The surface this antibody Fv covers on its target, an HxlR family DNA-binding transcriptional regulator, is an exposed strand flanked by helices. The strand mixes charged and hydrophobic side chains, while the helices offer several acidic groups and a small nonpolar patch.

Target sequence: MRKPVETATRVCPVEVATAVLGGAWKLTIVKHLLEKPYRYGQLCRALPLAPPRSLTRQLRELEEDGIVRREVYAEVPPKVEYSLTPLGDSLAPIVDQINAWGKSYPQ

Starting Fv: VH: QVQLVQSGAEVKKPGASVKVSCKASGYNVLLYEMHWVRQAPGQGLEWMGRIDLFRGRTAYAPRLQDRVTMTRDTSTSTVYMELSSLRSEDTAVYYCARDTNRIGAKLDYWGQGTTVTVSS VL: DVVMTQSPLSLPVTLGQPASISCKSSQSVVYSDDISLLNWFQQRPGQSPRRLIYEASKRDSGVPDRFSGSGSGTDFTLKISRVEAEDVGVYYCMQTFYPPPTFGQGTRLEIK

Predicted starting complex, target first:
């Protein structure tokens, strides 16, 4: 368990959710992966404003927190595919509500 | 308390099918995956496949993919493994085991095992 | 498939003495930094397997501290500092880095 997540479990459930899903791109990554599996390059194109180092770091944190699965197939060339775990899939209604709230945000 | 309770022993003839059940309790089964692993008499462990209880997605060992089917019933928190076209080398103990979704920390709880004997 | 090779296959040990089991993978199973996707299991006679070690070196809850795991990449070791009678059984390593997950062939630990 990542240290920020571990610490948050001693505070409150909202802090746990923030520790797991916090970051500029994590919720958007989950939103895309709810539709289909992606390779890294496809995620880069889907999130063009995310710097590659930030995208890579946030994908790794999502993997370590059990939200995202990364599978490496020993093909030529190697296939690396990102998808959601069952825990990640359970975020669908949360992502839908956050998206709806974001649509209503004053512009 | 996490518990994985499997169905009872089975004796089958070559060419038949067997369906083994694994009922999970003591945790939110929709957030986890289940794996199946078998062990022939006096032999080691062989991974057969996994199933996601939330969406029912499966992945099978390539050697078995033509003969194995895994399903789940979310209303009873039960997963099933069905192996068809049975051969004598399919004689084994079949285990279900829970996947925690943590990388590097797989198969934390195991069922008691189900003995399947294939003989004429 | 990634081949996991254990040695020795049979390990007779005197009570109270240390034991060491080697596991080698045909390919690196390093995920990132120092995280290797390697687990160790114990199967006592007539029982289901029990996970002892995850991420190559981390003990599961309730596992005695006489069990330790080490190694990275392709070479891994399970050690028992002082073997007890309850440690009799077969020990398996397993990698989960490359699909499909694969097990070592097992090491049978016996008291001599």
């Amino acid at each position: 368990m990542r240290k920020p997540v571990e610490t948050a479990t001693r505070v409150c459930p909202v802090e746990v959710a923030t520790a797991v899903l916090g970051g500029a791109w994590k919720l958007t990554i989950v939103k895309h992966l709810l539709e289909k599996p992606y390779r890294y390059g496809q995620l880069c194109r889907a999130l063009p404003l995310a710097p590659p180092r930030s995208l890579t770091r946030q994908l790794r944190e999502l993997e370590e927190d059990g939200i995202v699965r990364r599978e490496v197939y020993a093909e030529v060339p190697p296939k690396v595919e990102y998808s959601l775990t069952p825990l990640g899939d359970s975020l669908a209604p949360i992502v839908d509500q956050i998206n709806a709230w974001g649509k209503s945000y004053p512009q | 308390q996490v518990q994985l309770v499997q169905s009872g022993a089975e004796v089958k003839k070559p060419g038949a099918s067997v369906k083994v059940s694994c009922k999970a309790s003591g945790y939110n089964v929709l957030l986890y995956e289940m794996h199946w692993v078998r062990q022939a008499p006096g032999q080691g462990l062989e991974w057969m496949g996994r199933i996601d209880l939330f969406r029912g997605r499966t992945a099978y060992a390539p050697r078995l993919q033509d003969r194995v089917t895994m399903t789940r019933d979310t209303s009873t928190s039960t997963v099933y493994m069905e192996l068809s076209s049975l051969r004598s080398e399919d004689t084994a103990v079949y285990y279900c085991a829970r996947d925690t979704n943590r990388i590097g920390a797989k198969l934390d709880y195991w069922g008691q095992g189900t003995t399947v004997t294939v003989s004429s | 498939d990634v081949v996991m090779t254990q040695s020795p296959l049979s390990l007779p040990v005197t009570l109270g003495q240390p034991a060491s089991i080697s596991c080698k993978s045909s390919q690196s199973v390093v995920y990132s930094d120092d995280i290797s996707l390697l687990n160790w299991f114990q199967q006592r006679p007539g029982q289901s397997p029990r996970r002892l070690i995850y991420e190559a070196s981390k003990r599961d809850s309730g596992v005695p501290d006489r069990f330790s795991g080490s190694g990275s990449g392709t070479d891994f070791t399970l050690k028992i500092s002082r073997v007890e009678a309850e440690d009799v059984g077969v020990y398996y390593c397993m990698q989960t880095f490359y699909p499909p997950p694969t097990f070592g062939q097992g090491t049978r630990l016996e008291i001599k």

All structures and binding effects here are computed, not measured. Numbering runs sequentially along each chain. Binder residues carry a VH or VL prefix, and unprefixed residues are the target's.

The first variant is VL P99V, in CDR-L3, where the proline rests against Tyr73 on the target strand. The substitution is predicted to make the Fv bind better than the starting design. Valine keeps that contact, adds packing on Glu71 and forms a backbone-to-backbone hydrogen bond with Val72. Proline has no amide hydrogen and restricts the backbone, so replacing it probably lets the loop pair with the strand. This becomes the current lead.

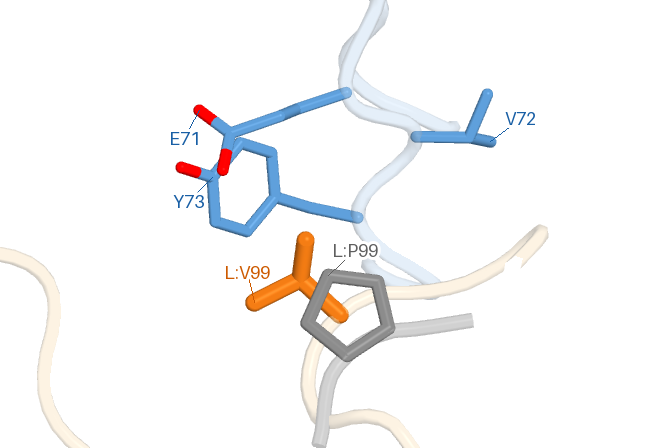
VL P99V beside Glu71, Val72 and Tyr73, with the old side chain gray, the new one orange and target residues blue. Only one of the repeated predictions is pictured each time, with dashes for its possible hydrogen bonds; the discussion ignores those that don't recur across predictions.

Next comes VH L30V+R102I. The CDR-H1 leucine only grazes Pro86, and the CDR-H3 arginine only grazes Met1. Per the model, binding moves neither up nor down. Valine stays marginal and isoleucine finds no lasting contact, so there was probably little to lose. Neither is kept.

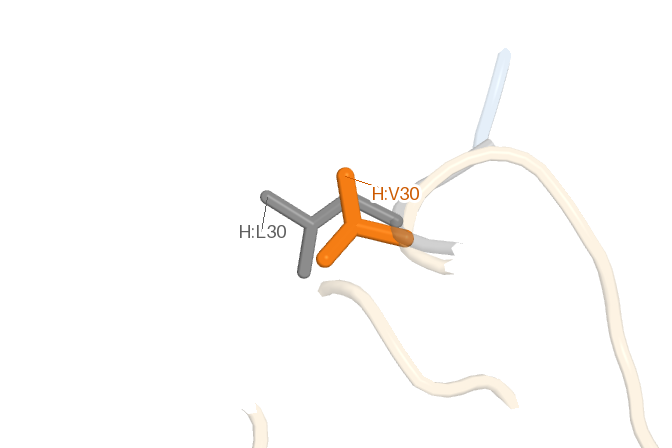
VH L30V, with no target residue near enough to draw.

Consider VH R57K, at a CDR-H2 arginine that forms a salt bridge with the helical Asp89. It improves predicted binding. Lysine makes the same salt bridge, so the contacts do not explain the gain. The substitution joins the current lead.

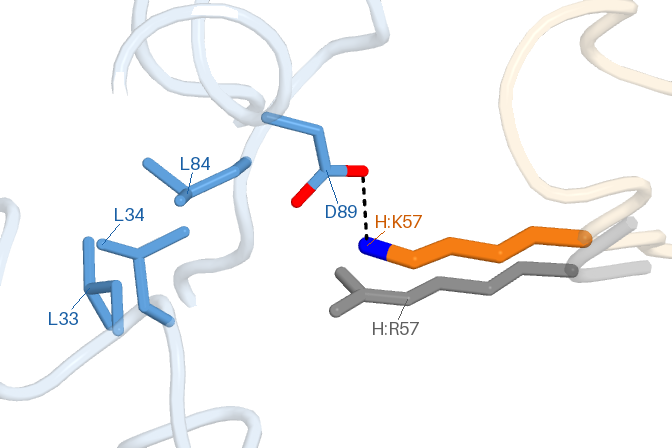
VH R57K with target Leu33, Leu34, Leu84 and Asp89.

VH L30V alone shortens the leucine at the edge of Pro86. For this variant, modelled binding strength holds steady. Valine brushes Pro86 just as lightly, which suggests a peripheral position, and the current lead is unchanged.

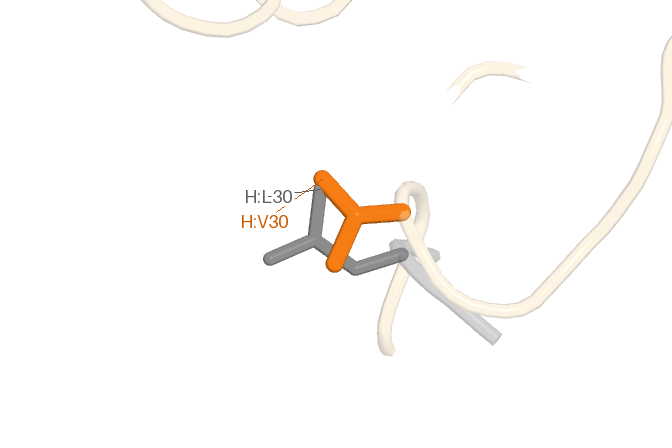
The single substitution VH L30V, with no target residue in drawing range.

VH R50D reverses a charge in CDR-H2. The arginine forms a salt bridge with Glu71 and lies against Arg69 despite their like charges. Carrying aspartate, the Fv is expected to bind worse than the current lead. An acid near Arg69 might look attractive, but this one makes no stable target contact. It is probably too short to reach, and it gives up the pairing with Glu71. Arginine stays.

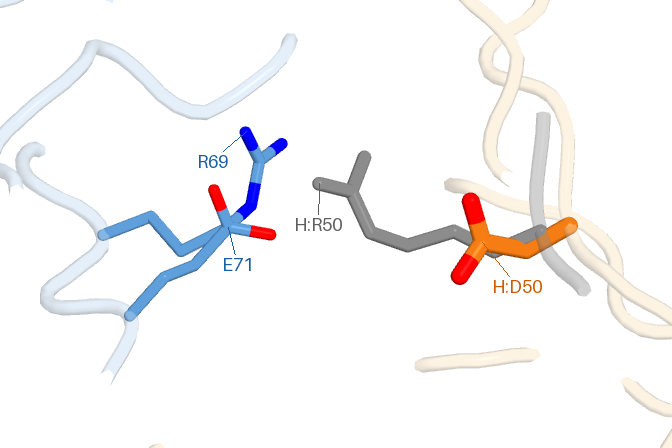
VH R50D with target Arg69 and Glu71.

VH F54L+K57R alters the phenylalanine covering Pro86, Asp89 and Ser90, along with the lysine paired with Asp89. Together they make the Fv bind worse in the prediction. Leucine touches only Asp89. Arginine keeps the salt bridge and hydrogen-bonds to the Leu84 backbone, but sits near the positive Arg69. Reduced packing, reversal of the earlier lysine gain, or both could be responsible, and the pair is dropped.

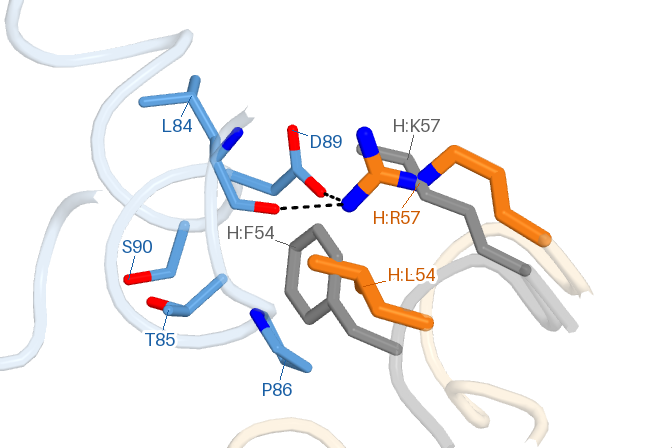
VH F54L+K57R among target Leu84, Thr85, Pro86, Asp89 and Ser90.

VH R50H puts histidine in place of the arginine spanning Arg69 and Glu71. Computed binding moves downward relative to the current lead. Histidine, shorter and mostly neutral, hardly reaches Glu71. As with aspartate, losing the salt bridge and packing seems to cost more than relief from charge repulsion returns.

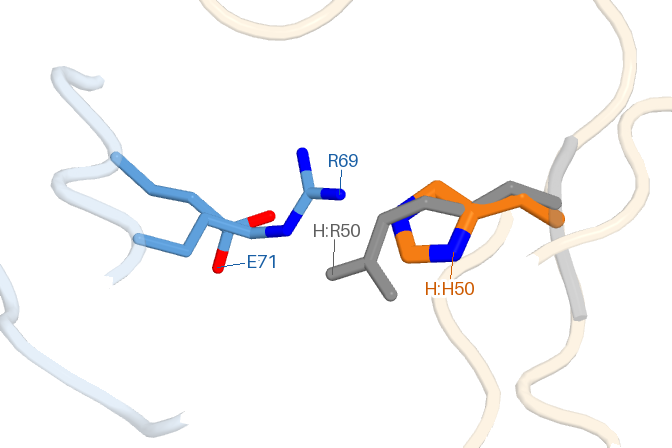
VH R50H next to target Arg69 and Glu71.

Take VL V99D, at the valine that contacts Glu71 and Tyr73 and bonds to the Val72 backbone. It worsens predicted binding. Aspartate preserves these contacts but places a negative charge beside Glu71, while VH Lys106 now sits near Arg69. Repulsion is the likely cost, so side-chain chemistry appears to matter even with the backbone bond intact. Valine is retained.

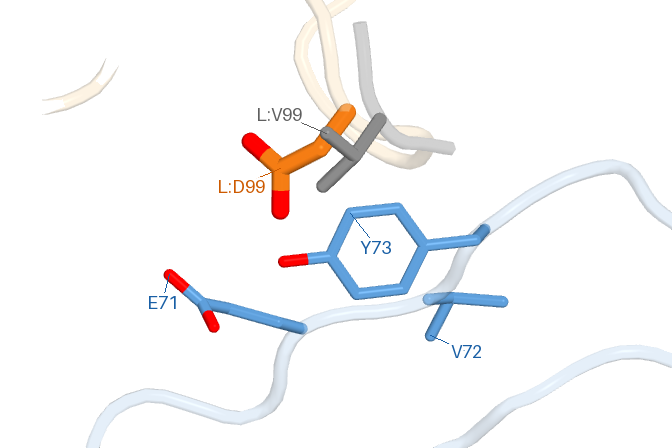
VL V99D against target Glu71, Val72 and Tyr73.

VH R55N replaces a CDR-H2 arginine that leans on Asp89 and forms a salt bridge with it. Predicted binding strength shrinks for this variant. Asparagine still hydrogen-bonds to Asp89, but a neutral amide is probably a poorer partner for the carboxylate, and it is not adopted.

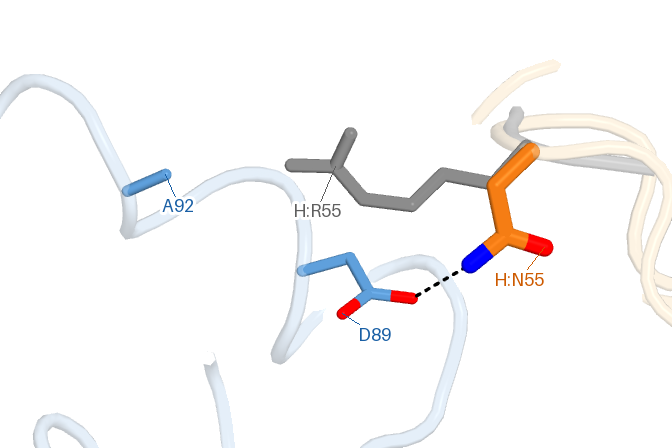
VH R55N with target Asp89 and Ala92.

In CDR-H3, VH I103M+A105V changes an isoleucine lying against Glu63 and an alanine with no persistent target contact. With both, the Fv is modelled to bind better than the current lead. Methionine settles on Glu64, valine remains out of contact, and VH Asp52 gains a salt bridge with Arg69. The flexible methionine may fit the helix better, or valine may adjust the loop, but the credit cannot be divided. Both are carried forward.

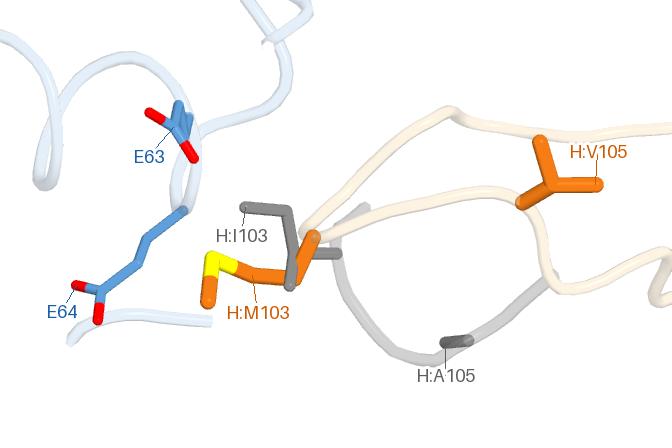
VH I103M+A105V with target Glu63 and Glu64.

VL D33N neutralizes a CDR-L1 aspartate that forms a salt bridge with Arg60. It makes no real difference to predicted binding. Asparagine has no steady contact, so the bridge may be worth little, as is common for ion pairs exposed to water. The current lead keeps aspartate.

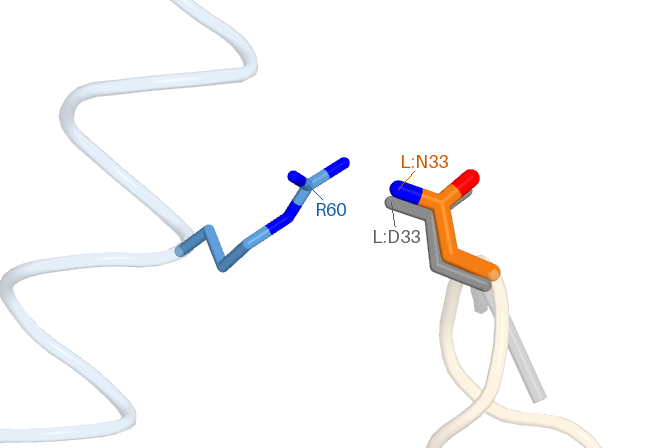
VL D33N near target Arg60.

VH D52E lengthens the CDR-H2 aspartate that pairs with Arg69, touches Pro86 and lies near the like-charged Asp89. In the model, binding goes down. Glutamate remains against Pro86 and close to Asp89, but loses the Arg69 salt bridge. The extra methylene probably misplaces the carboxylate, leaving the repulsion without the attraction, so aspartate stays.

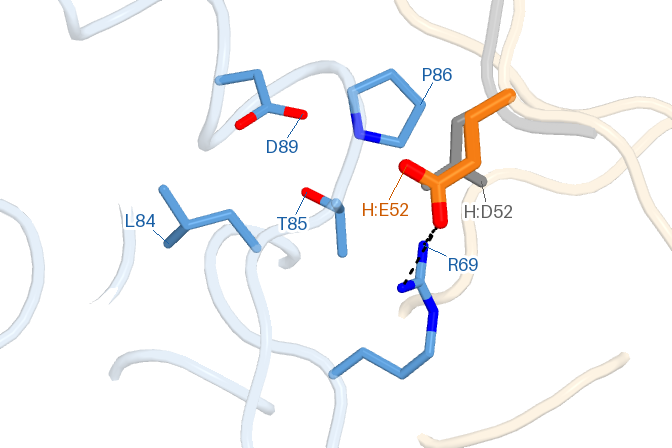
VH D52E with target Arg69, Leu84, Thr85, Pro86 and Asp89.

Now consider VL Y98M, at a CDR-L3 tyrosine resting on Val72 and Ala74. It leaves expected binding about where it was. Methionine covers the same residues, suggesting that nonpolar bulk matters more here than the ring or hydroxyl. Tyrosine remains in the current lead.

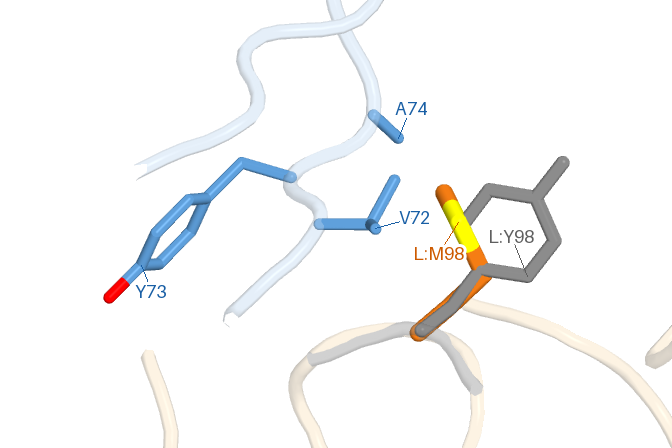
VL Y98M alongside target Val72, Tyr73 and Ala74.

VH F54L, by itself this time, removes the ring over Pro86, Asp89 and Ser90. Computed binding strength persists. Leucine contacts Asp89 and Ser90, and losing Pro86 appears tolerable. That points toward VH K57R as the liability in the earlier pair, although the background has since changed. Phenylalanine is kept.

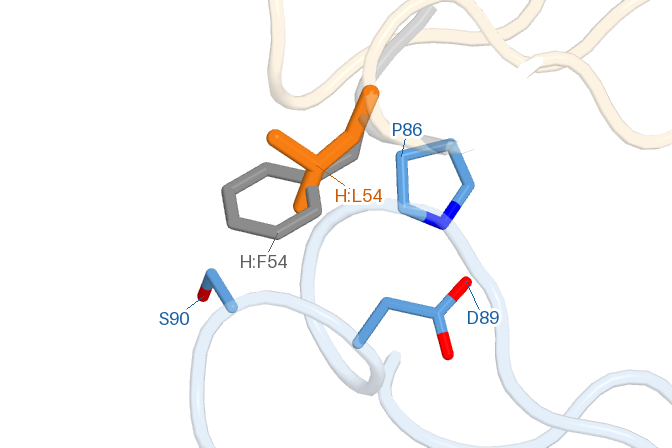
VH F54L with target Pro86, Asp89 and Ser90.

VH Y32D+R102I replaces a CDR-H1 tyrosine that skims Pro86 and an arginine that now lightly touches Met1 and the stretch from Glu63 to Gly66. Carrying both, the Fv is predicted to bind far worse than the current lead. Aspartate still skims Pro86, isoleucine brushes Met1, Glu64 and Gly66, and the bridge from VH Asp52 to Arg69 disappears. VH R102I was tolerated earlier, which casts suspicion on losing a tyrosine that may support the loops. However, the arginine borders acidic residues in this background, so either substitution could contribute. Both are discarded.

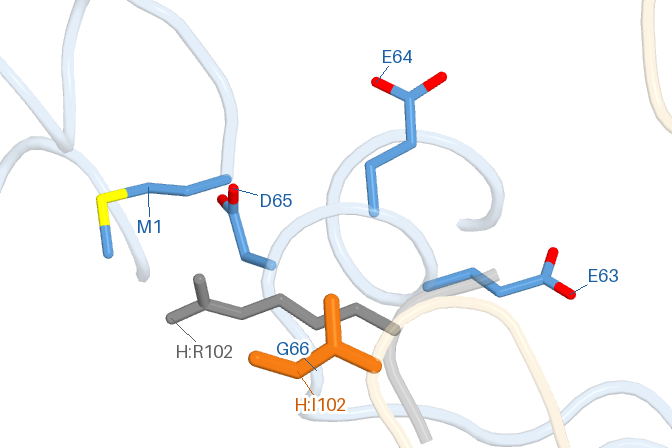
VH R102I with target Met1, Glu63, Glu64, Asp65 and Gly66.

VH M103K introduces a positive charge where methionine lies against Glu64. It makes the Fv bind far worse in the model. Despite the complementary charge, lysine scarcely contacts Glu64, and VH Asp52 again loses Arg69. This position probably depends on nonpolar packing against the glutamate's methylenes, which may also help seat the neighboring loops. Methionine stays.

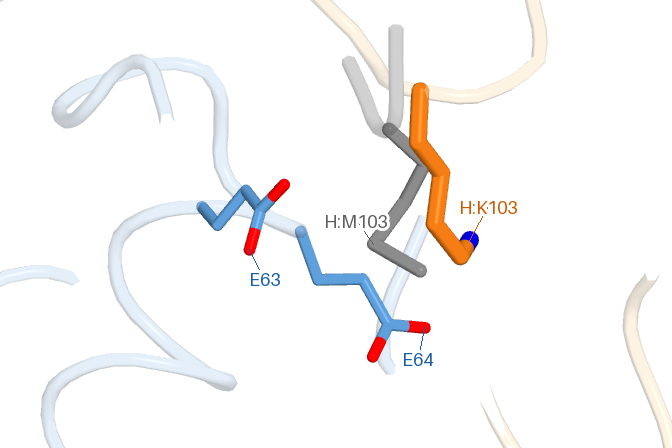
VH M103K beside target Glu63 and Glu64.

VH R55S puts a small polar residue in place of the arginine packed and paired with Asp89. Relative to the current lead, predicted binding falls. Serine only just reaches Asp89. Together with the asparagine result, this argues for a long, positive side chain.

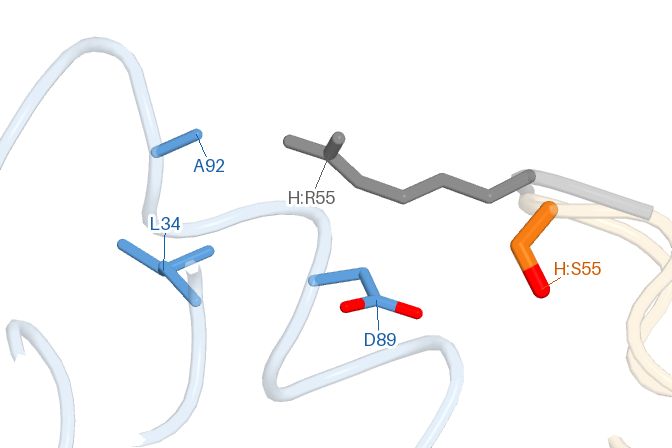
VH R55S with target Leu34, Asp89 and Ala92.

Take VH F54W, which enlarges the ring on Pro86, Asp89 and Ser90. It leaves modelled binding essentially alone. Tryptophan covers the same residues, apparently gaining nothing from its size, and is not carried forward.

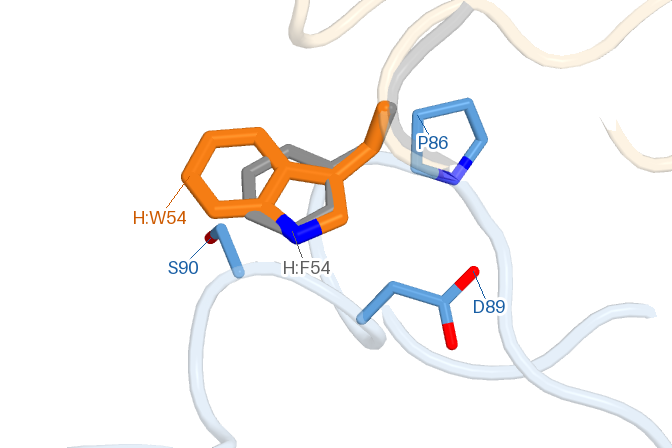
VH F54W over target Pro86, Asp89 and Ser90.

The best design overall combines VL P99V with VH R57K+I103M+A105V. It is predicted to bind far better than the start, and its interface is modelled with confidence.

Final Fv: VH: QVQLVQSGAEVKKPGASVKVSCKASGYNVLLYEMHWVRQAPGQGLEWMGRIDLFRGKTAYAPRLQDRVTMTRDTSTSTVYMELSSLRSEDTAVYYCARDTNRMGVKLDYWGQGTTVTVSS VL: DVVMTQSPLSLPVTLGQPASISCKSSQSVVYSDDISLLNWFQQRPGQSPRRLIYEASKRDSGVPDRFSGSGSGTDFTLKISRVEAEDVGVYYCMQTFYVPPTFGQGTRLEIK

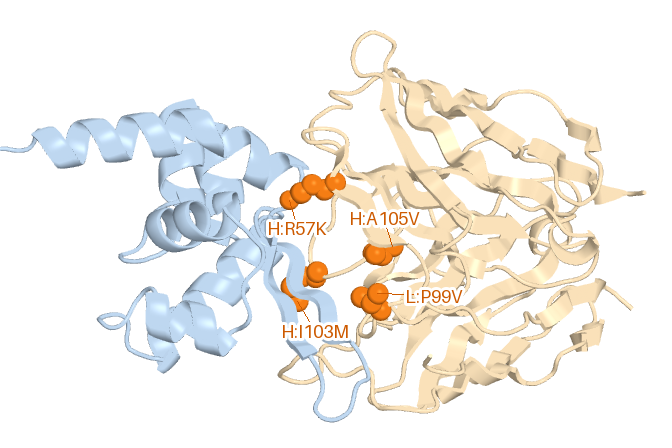
The final complex, with the target pale blue, the binder pale orange and side chains that differ from the start as orange spheres.

For this target, the predictions favor precisely placed charges in CDR-H2: VH Arg50 reaching Glu71, the short VH Asp52 pairing with Arg69, and VH Arg55 and VH Lys57 meeting Asp89. Along the strand, they favor an uncharged residue such as valine at VL 99, with a backbone free to bond to Val72. Against Glu64 they favor a nonpolar side chain at VH 103, with methionine doing best in the company of VH Val105.

There is more freedom at VH 54 and VL 98, where other sizeable hydrophobic residues serve about equally, and conservative substitutions at VH 30 and VL 33 matter little. The predictions argue against shortening or neutralizing VH Arg50 or VH Arg55, lengthening VH Asp52, placing an acid beside Glu71, and especially against lysine at VH 103 or the combination VH Y32D+R102I.